# Fitting a helical minibinder to MazF

The binder covers a mostly hydrophobic patch of MazF, a toxin from Streptomycetaceae. Valine and leucine side chains form the floor, an exposed loop and a helix line one side, and the target's C-terminal helix and tail line the other. Every structure and binding outcome described here is computed, and none has been measured.

Target sequence: MTPLARGQVWRVQLATKTRAVVIVESDAALEALPGTAVCMMIDETEGAPDTVVTIPLAHPVRGAAVAVDLTALTDKRLRVGEFLGTVDAETMDRISAALRVTLDLT

Starting binder sequence: MSAEERFLRALEEFDPRENPEGILLKKIFIAAMVFAGTEEGREYAERAKERLRRLKERVERSGGRPSSERLRALIDALLELFSQ

Predicted complex (target, then binder):
């Protein structure tokens, strides 16, 4: 069973529909604190603007990662879903920059 | 249920209109998970610890309610997380 890792995109079943999410929790935290993963929701509706806190994605799914839309999902919820692929490093750098803005304490 | 999930569910019992500190605690917890193992995470942790200690002092001055005790316990758990 492949370990969960930052940058993985999974399609998960939520209460009323499936959603794509990207794992944004660090690999260090995933290893140290197994059982959940902090994820960012992907908006697939084509309506999300390109801003410093919404990051367009072309693969593994077309949409936008929404940095204000963060949640922790269980390992089980992710693994019974569908692995869709991994976000490239350049896009993950943009996601990291959006997280710094979203999570800033000032 | 994992420790992270228990922590986040405990925070959900806080109504942000009554306990806006829950928003800050959730933000700090998420940041700890997102940035763990990086120099950026260490820098964030120092600022977060200072903020948490100031919040704890305010909670202790206003203490005596069960919600204040739960809030202090969550603050202490976050401070302990950053000690690792």
């Amino acid at each position: 069973m492949t370990p969960l890792a930052r940058g993985q995109v999974w399609r998960v079943q939520l209460a009323t529909k499936t959603r794509a999410v990207v794992i944004v929790e660090s690999d260090a935290a995933l290893e140290a604190l197994p059982g959940t993963a902090v994820c960012m929701m992907i908006d697939e509706t084509e309506g999300a603007p390109d801003t410093v806190v919404t990051i367009p994605l072309a693969h593994p799914v077309r949409g936008a990662a929404v940095a204000v839309d963060l949640t922790a999902l269980t390992d089980k919820r992710l693994r019974v879903g569908e692995f869709l692929g991994t976000v490239d490093a350049e896009t993950m750098d943009r996601i990291s920059a959006a997280l710094r803005v979203t999570l800033d304490l000032t | 249920m994992s420790a992270e999930e228990r922590f986040l569910r405990a925070l959900e019992e806080f109504d942000p209109r009554e306990n806006p500190e829950g928003i800050l605690l959730k933000k700090i917890f998420i940041a700890a998970m997102v940035f763990a193992g990086t120099e950026e995470g260490r820098e964030y942790a120092e600022r977060a610890k200072e903020r948490l200690r100031r919040l704890k002092e305010r909670v202790e001055r206003s203490g005596g309610r069960p919600s204040s005790e739960r809030l202090r316990a969550l603050i202490d758990a976050l401070l302990e997380l950053f000690s690792q």

The binder has 84 residues in four helices. Its second helix lies across target Val24, Val38, Leu70, Leu99 and Leu103 and ends beside target Ser26, while its third meets the tail at target Leu105. All swaps are in the binder. Each mutant is built on, and compared with, the working design, meaning the best sequence so far.

## The target's tail and the interface rim

The first mutant is Lys27→Tyr/Arg51→Met. Lys27 rests against target Leu103 and hydrogen-bonds to the backbone of target Asp104, while Arg51 bonds to that of target Leu105. The pair underperforms badly in silico, leaving no reliable binding mode. Losing two positively charged donors near an acidic tail is a plausible cause.

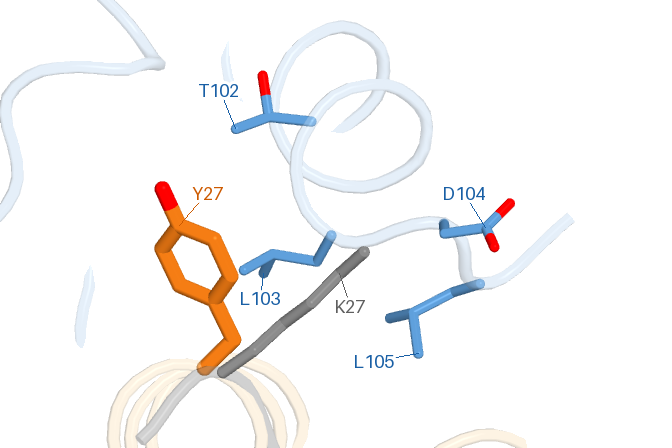
Lys27→Tyr near target Leu103, Asp104 and Leu105, with the old side chain gray, the new one orange and target residues blue. Throughout, dashed lines are the polar contacts of just the one model drawn; the text follows the consensus of the predictions, so the two can differ.

In Glu4→Met/Ala36→Gly/Arg51→Thr, the original Glu4 touches target Leu33 near the like-charged target Glu25. Ala36 meets target Ala29 and bonds through its backbone to target Ser26, and Arg51 holds the tail. The calculation strongly disfavors this mutant and cannot place it with confidence. Both mutants so far remove Arg51, which casts suspicion on that loss, although glycine could also loosen the binder's loop.

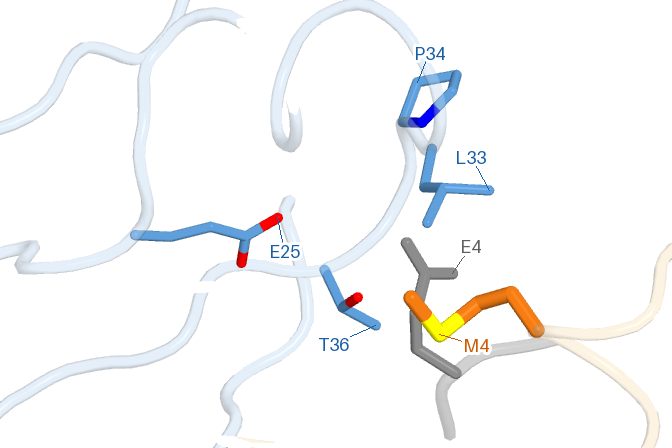
Glu4→Met beside target Glu25, Leu33, Pro34 and Thr36.

## The hydrophobic floor

Ile30→Phe/Val34→Ile alters the second helix, where Ile30 touches target Leu70 and Leu103, and Val34 touches target Val24 and Leu103. It is predicted to improve binding and becomes the working design. Phe30 keeps the old partners and adds target Val38 and Thr71, while Ile34 keeps target Val24 and trades Leu103 for Val38 and Leu99. The larger side chains probably fill the floor more completely, though their separate shares are unknown.

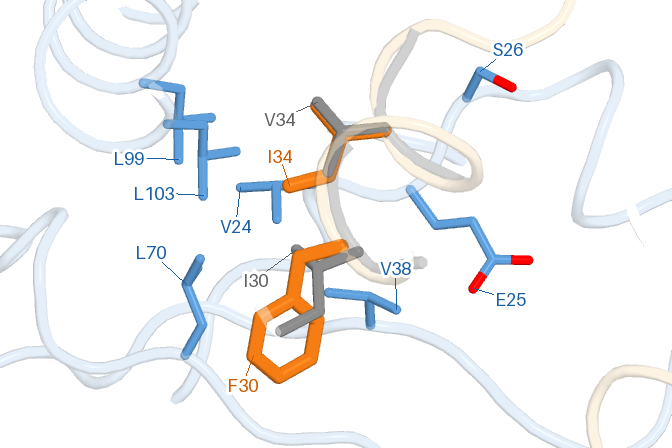
Ile30→Phe/Val34→Ile among target Val24, Val38, Leu70, Leu99 and Leu103.

Ile34→Ala/Ala36→Pro replaces that isoleucine along with the alanine beside target Ser26 and Ala29. The result is far inferior by the score, with no dependable complex. Alanine would leave a gap over the floor, and proline, lacking an amide hydrogen, may disrupt the backbone bond to target Ser26.

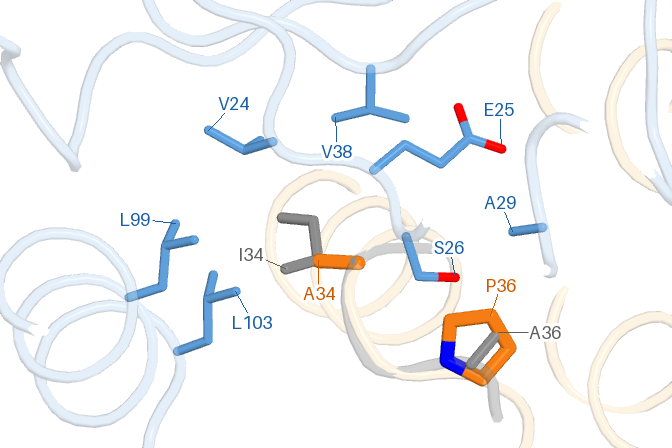
Ile34→Ala/Ala36→Pro with target Val24, Ser26, Ala29, Val38 and Leu99.

## The scaffold and the margins of the floor

Leu11→Lys/Ile23→Arg/Pro66→Glu changes three residues with no persistent target contact. This mutant is computed to be unfavorable. The new residues also stay off the target, but binder Phe30 loses target Leu103, and binder Arg47 loses a hydrogen bond to the backbone of target Leu105. Charges at formerly nonpolar sites may shift the helices that support the interface.

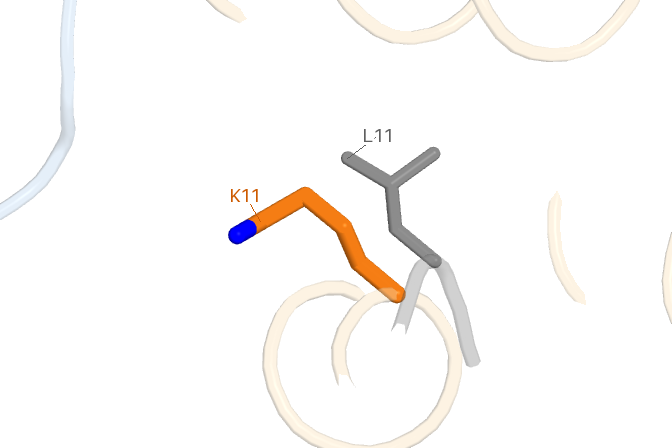
Leu11→Lys, with no target residue close enough to draw.

Next comes Phe35→Ile/Ala36→Thr. Phe35 lies against target Leu99, Arg100 and Leu105, and Ala36 against target Ser26 and Ala29. Binding is predicted to be severely impaired. Binder Thr36 preserves alanine's contacts, but Ile35 reaches only target Leu105. Binder Lys27 also loses a salt bridge to target Asp104, and binder Glu40 parts from target Leu105. The missing ring is the likelier cause, since isoleucine cannot span the same surface.

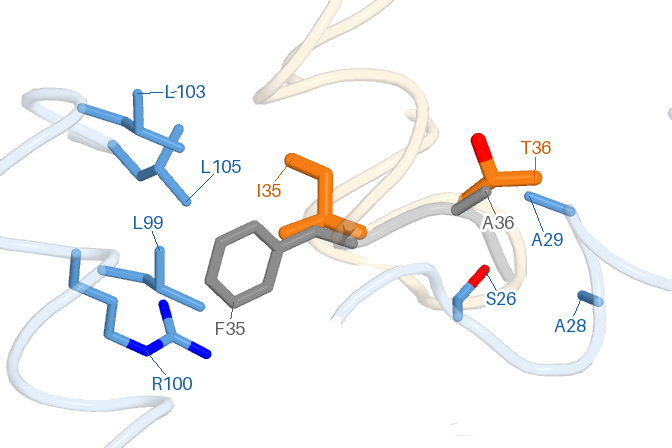
Phe35→Ile/Ala36→Thr near target Ser26, Ala29, Leu99, Arg100 and Leu105.

Of the residues replaced in Glu4→Val/Arg58→Glu/Ser62→Arg, only Glu4 meets the target, touching its Leu33 and hydrogen-bonding to its Thr36 near its Glu25. The mutant outperforms the working design in silico, and all three swaps are kept. Val4 nestles against target Leu33 and Thr36, while binder Phe29 gains target Val38 and binder Met33 gains target Ala29. Relief of repulsion between the glutamates is a reasonable explanation, but the distant swaps may contribute.

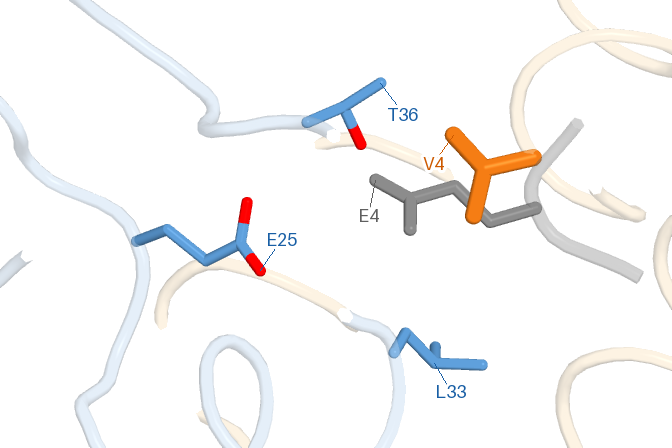
Glu4→Val beside target Glu25, Leu33 and Thr36.

Leu8→Asp/Ile34→Asn replaces a leucine that grazes target Ala72 and an isoleucine that here contacts target Val24, Val38, Leu70 and Leu99, its backbone bonding to target Arg6. It is heavily disfavored by the calculation, and no trustworthy arrangement emerges. Burying a polar amide among hydrocarbons is probably costly, and the aspartate may add to the penalty.

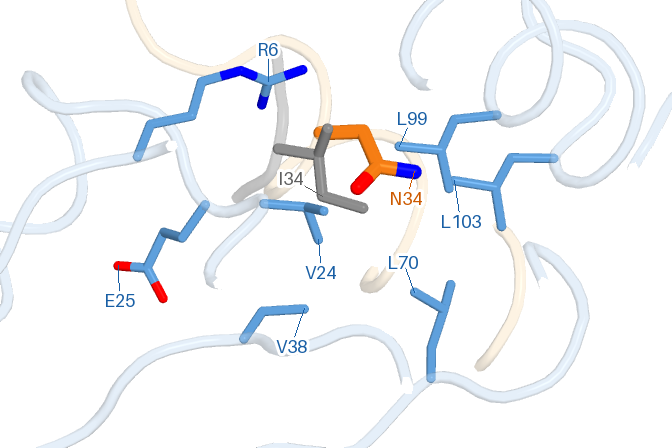
Ile34→Asn, overlaid on the earlier design's pose, among target Arg6, Val24, Val38, Leu70 and Leu99.

## The helices behind the binding face

Ala73→Ile/Leu74→Met falls in the fourth helix, where neither residue has a steady target partner. The calculation favors it, so both swaps carry forward. The new side chains remain off the target, and some contacts lapse: binder Val4 with target Thr36, binder Phe29 with target Val38, and binder Met33 with target Ala29. The contacts do not explain this gain.

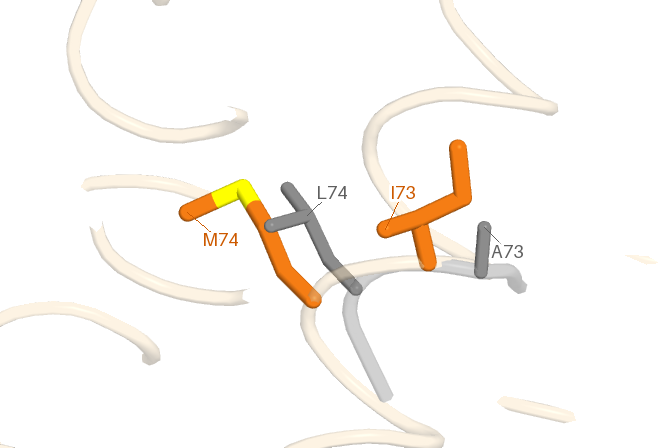
Ala73→Ile/Leu74→Met, with no target residue in drawing range.

Ile23→Arg/Arg72→Leu also changes residues that lack lasting target contacts. It comes out about level by the score and is not adopted. Neither replacement engages the target, although binder Ile34 picks up target Leu70. Arg23 seems tolerable here, suggesting that its earlier companions, Leu11→Lys and Pro66→Glu, had more to do with that setback.

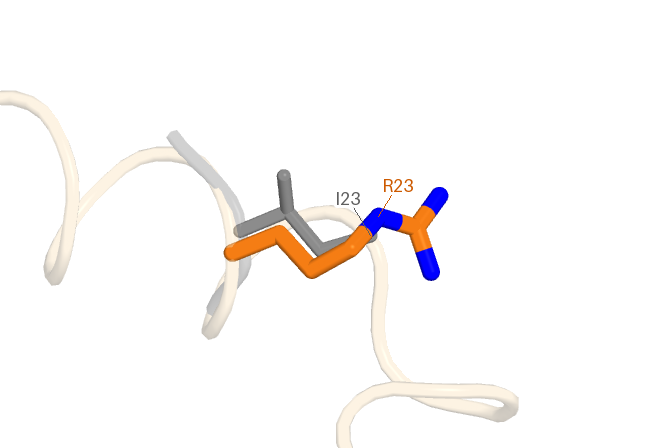
Ile23→Arg, with no target residue near enough to show.

In Glu57→Arg/Arg70→Ala, both original side chains lie outside the interface. Predicted binding is essentially unchanged, and the working design stands. The replacements find no target partner either, which probably accounts for the indifference.

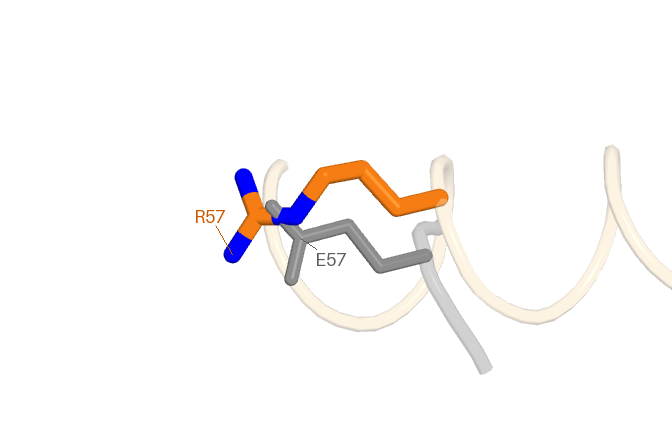
Glu57→Arg, with no target residue within drawing distance.

## The periphery of the binding face

Ala36→Gln/Arg47→Leu/Leu81→Lys involves three separate contacts: Ala36 with target Ser26 and Ala29, Arg47 with the backbone of target Leu105, and Leu81 with target Leu33. It is computed to be highly unfavorable. Gln36 retains alanine's contacts, but Leu47 lets go of the tail and Lys81 only brushes target Leu33. Leucine's side chain cannot donate a hydrogen bond and lysine suits a greasy partner poorly, so those two swaps are the likelier causes.

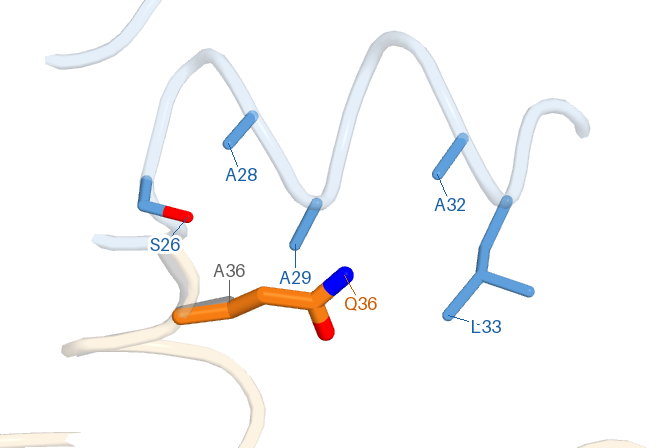
Ala36→Gln near target Ser26, Ala28, Ala29, Ala32 and Leu33.

Glu57→Arg/Arg65→Ser pairs a helix site with a loop site, neither in regular contact with the target. The calculation registers little difference, and the swaps are dropped. Both new residues stay clear of the interface, again suggesting that the charge at binder position 57 matters little.

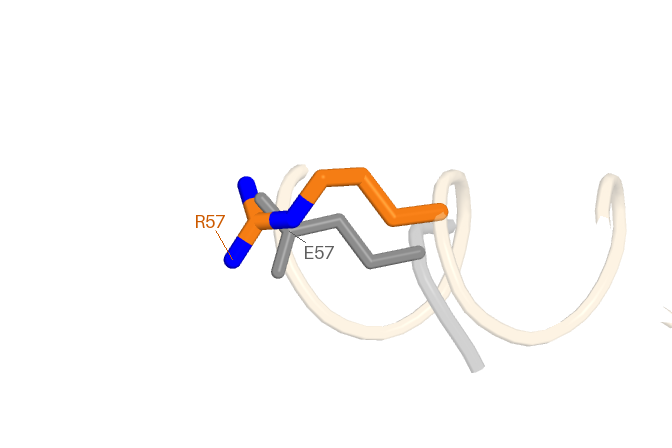
Glu57→Arg, too far from the target for any of its residues to appear.

With Leu8→Tyr/Lys27→Asn, the outgoing leucine touches target Ala72, and the lysine touches target Leu103 while forming a salt bridge with target Asp104. This mutant underperforms in silico. Tyr8 adds target Thr36 and binder Met33 regains target Ala29, but Asn27 keeps only target Leu103. Binder Phe30 also loses target Leu103, and binder Leu81 loses target Leu33. The forfeited salt bridge and packing apparently outweigh the additions.

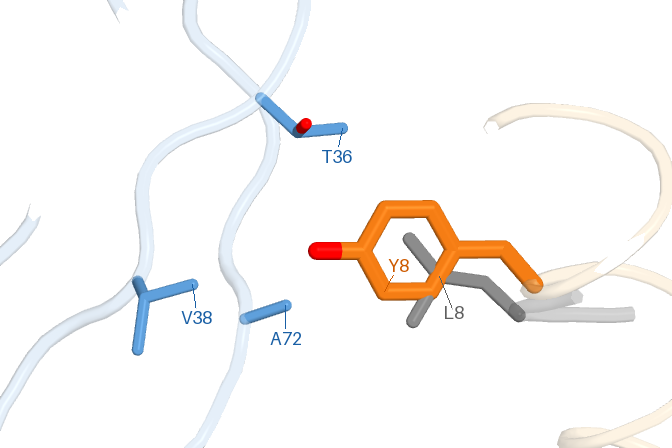
Leu8→Tyr beside target Thr36, Val38 and Ala72.

## The end of the second helix and its surroundings

Arg9→Glu/Met33→Arg combines a site off the interface with a central one. Met33 lies against target Glu25, Leu33 and Val38, and its backbone hydrogen-bonds to target Ser26. The swaps are predicted to impair binding greatly, and the binder's placement becomes uncertain. Despite the nearby target glutamate, arginine probably fits badly against the leucine and valine.

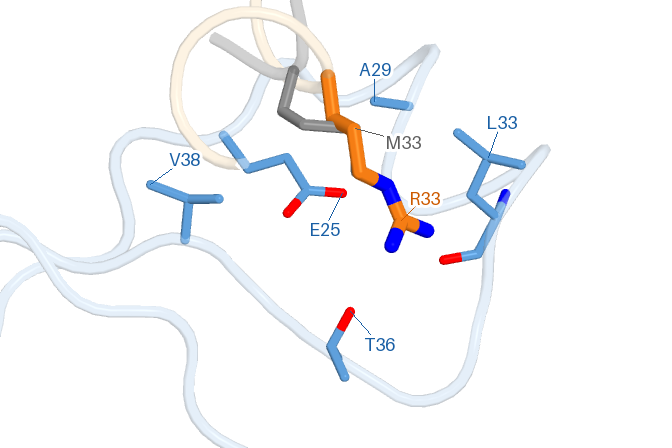
Met33→Arg, superimposed on the earlier design's pose, with target Glu25, Leu33 and Val38.

In Phe29→Asp/Leu81→Lys, the phenylalanine only skims target Val38, while the leucine rests on target Leu33. The mutant is inferior by the score, by a wide margin, and has no well-defined binding mode. Both swaps put charge beside nonpolar target residues. Phe29 might also support the binder's own fold, a role its light target contact would not reveal.

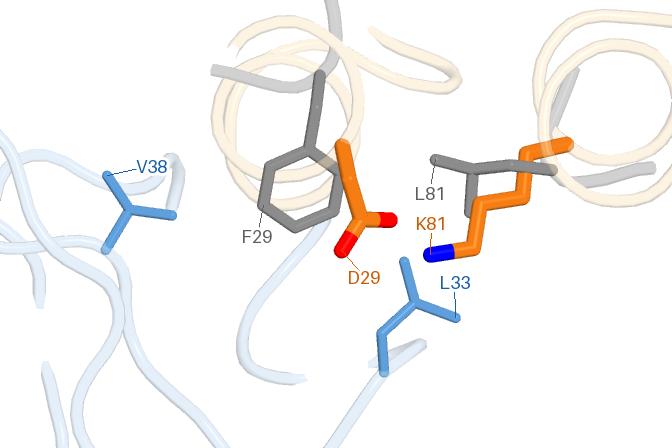
Phe29→Asp/Leu81→Lys, laid over the earlier design's pose, near target Leu33 and Val38.

Val4→Tyr/Met33→His/Phe35→Trp replaces two residues that share target Leu33, together with the ring on target Leu99, Arg100 and Leu105. The calculation disfavors it sharply and yields no convincing complex. Histidine is more polar and less pliable than methionine, and the two larger rings may crowd their sites, but these effects cannot be separated.

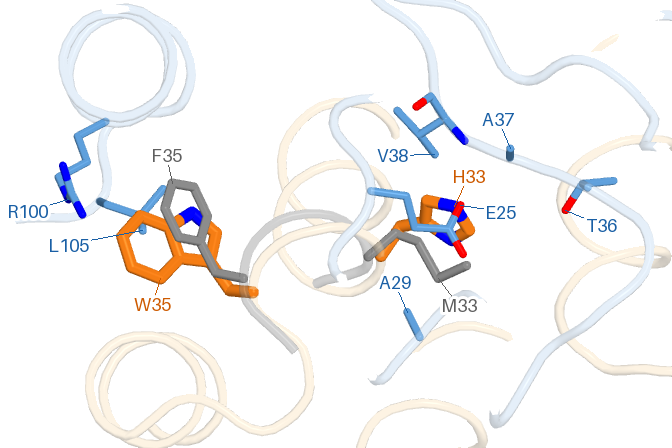
Met33→His/Phe35→Trp, placed on the earlier design's pose, with target Glu25, Val38, Arg100 and Leu105.

Ile34→Arg/Ala36→Asn/Tyr44→Ile changes the isoleucine on target Val24, Val38 and Leu99, the alanine by target Ser26 and Ala29, and a tyrosine on target Leu105. It underperforms drastically in silico, with no placement firm enough to interpret. Driving a charge into the hydrophobic floor is the most obvious suspect, though all three swaps may matter.

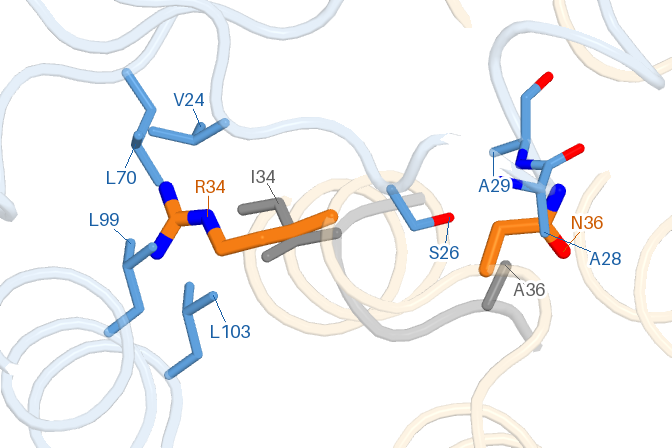
Ile34→Arg/Ala36→Asn, overlaid on the earlier design's pose, among target Val24, Ser26, Ala29 and Leu99.

Val4→Thr/Phe35→Lys exchanges the valine on target Leu33 and the phenylalanine on target Leu99, Arg100 and Leu105. This pair is computed to be very unfavorable, and the bound position is unresolved. Lysine would remove the broad ring and bring a positive charge close to target Arg100, which likely matters more than the modest change to threonine.

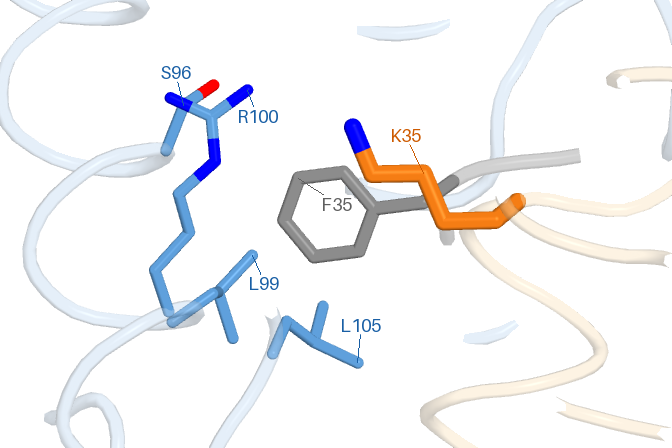
Phe35→Lys near target Ser96, Leu99, Arg100 and Leu105.

## The whole interface

The best design carries Glu4→Val/Ile30→Phe/Val34→Ile/Arg58→Glu/Ser62→Arg/Ala73→Ile/Leu74→Met. It is far superior to the start by the score, and its interface is confidently predicted.

Final binder sequence: MSAVERFLRALEEFDPRENPEGILLKKIFFAAMIFAGTEEGREYAERAKERLRRLKEEVERRGGRPSSERLRIMIDALLELFSQ

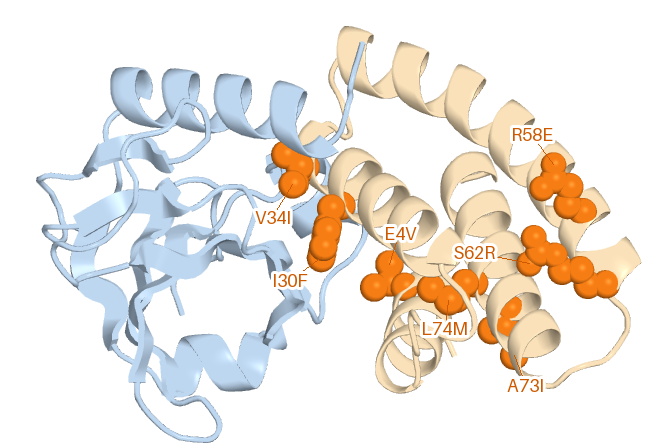
The final complex, with the target pale blue, the binder pale orange and side chains that differ from the start as orange spheres.

The predictions favor a binder whose second helix presents a closely fitted hydrophobic face. Binder Phe30 and Ile34 cover the floor, flexible Met33 lies against target Leu33 and Val38, and Phe35 spans the target's last helix and tail. The backbone of binder residues 33, 34 and 36 bonds to target Ser26. Alanine is the safest choice at position 36, although it is never replaced alone.

Around this center, the predictions favor nonpolar residues at binder positions 4, 8, 29 and 81, with Tyr44 against target Leu105. Charges sit best where they have partners: binder Lys27 with target Asp104, binder Glu40 with target Arg100, and the third helix's arginines with the tail's backbone. The changes to avoid are those that recur in disfavored mutants: shrinking the central side chains, making them polar or charged, and removing the donors that hold the target's tail.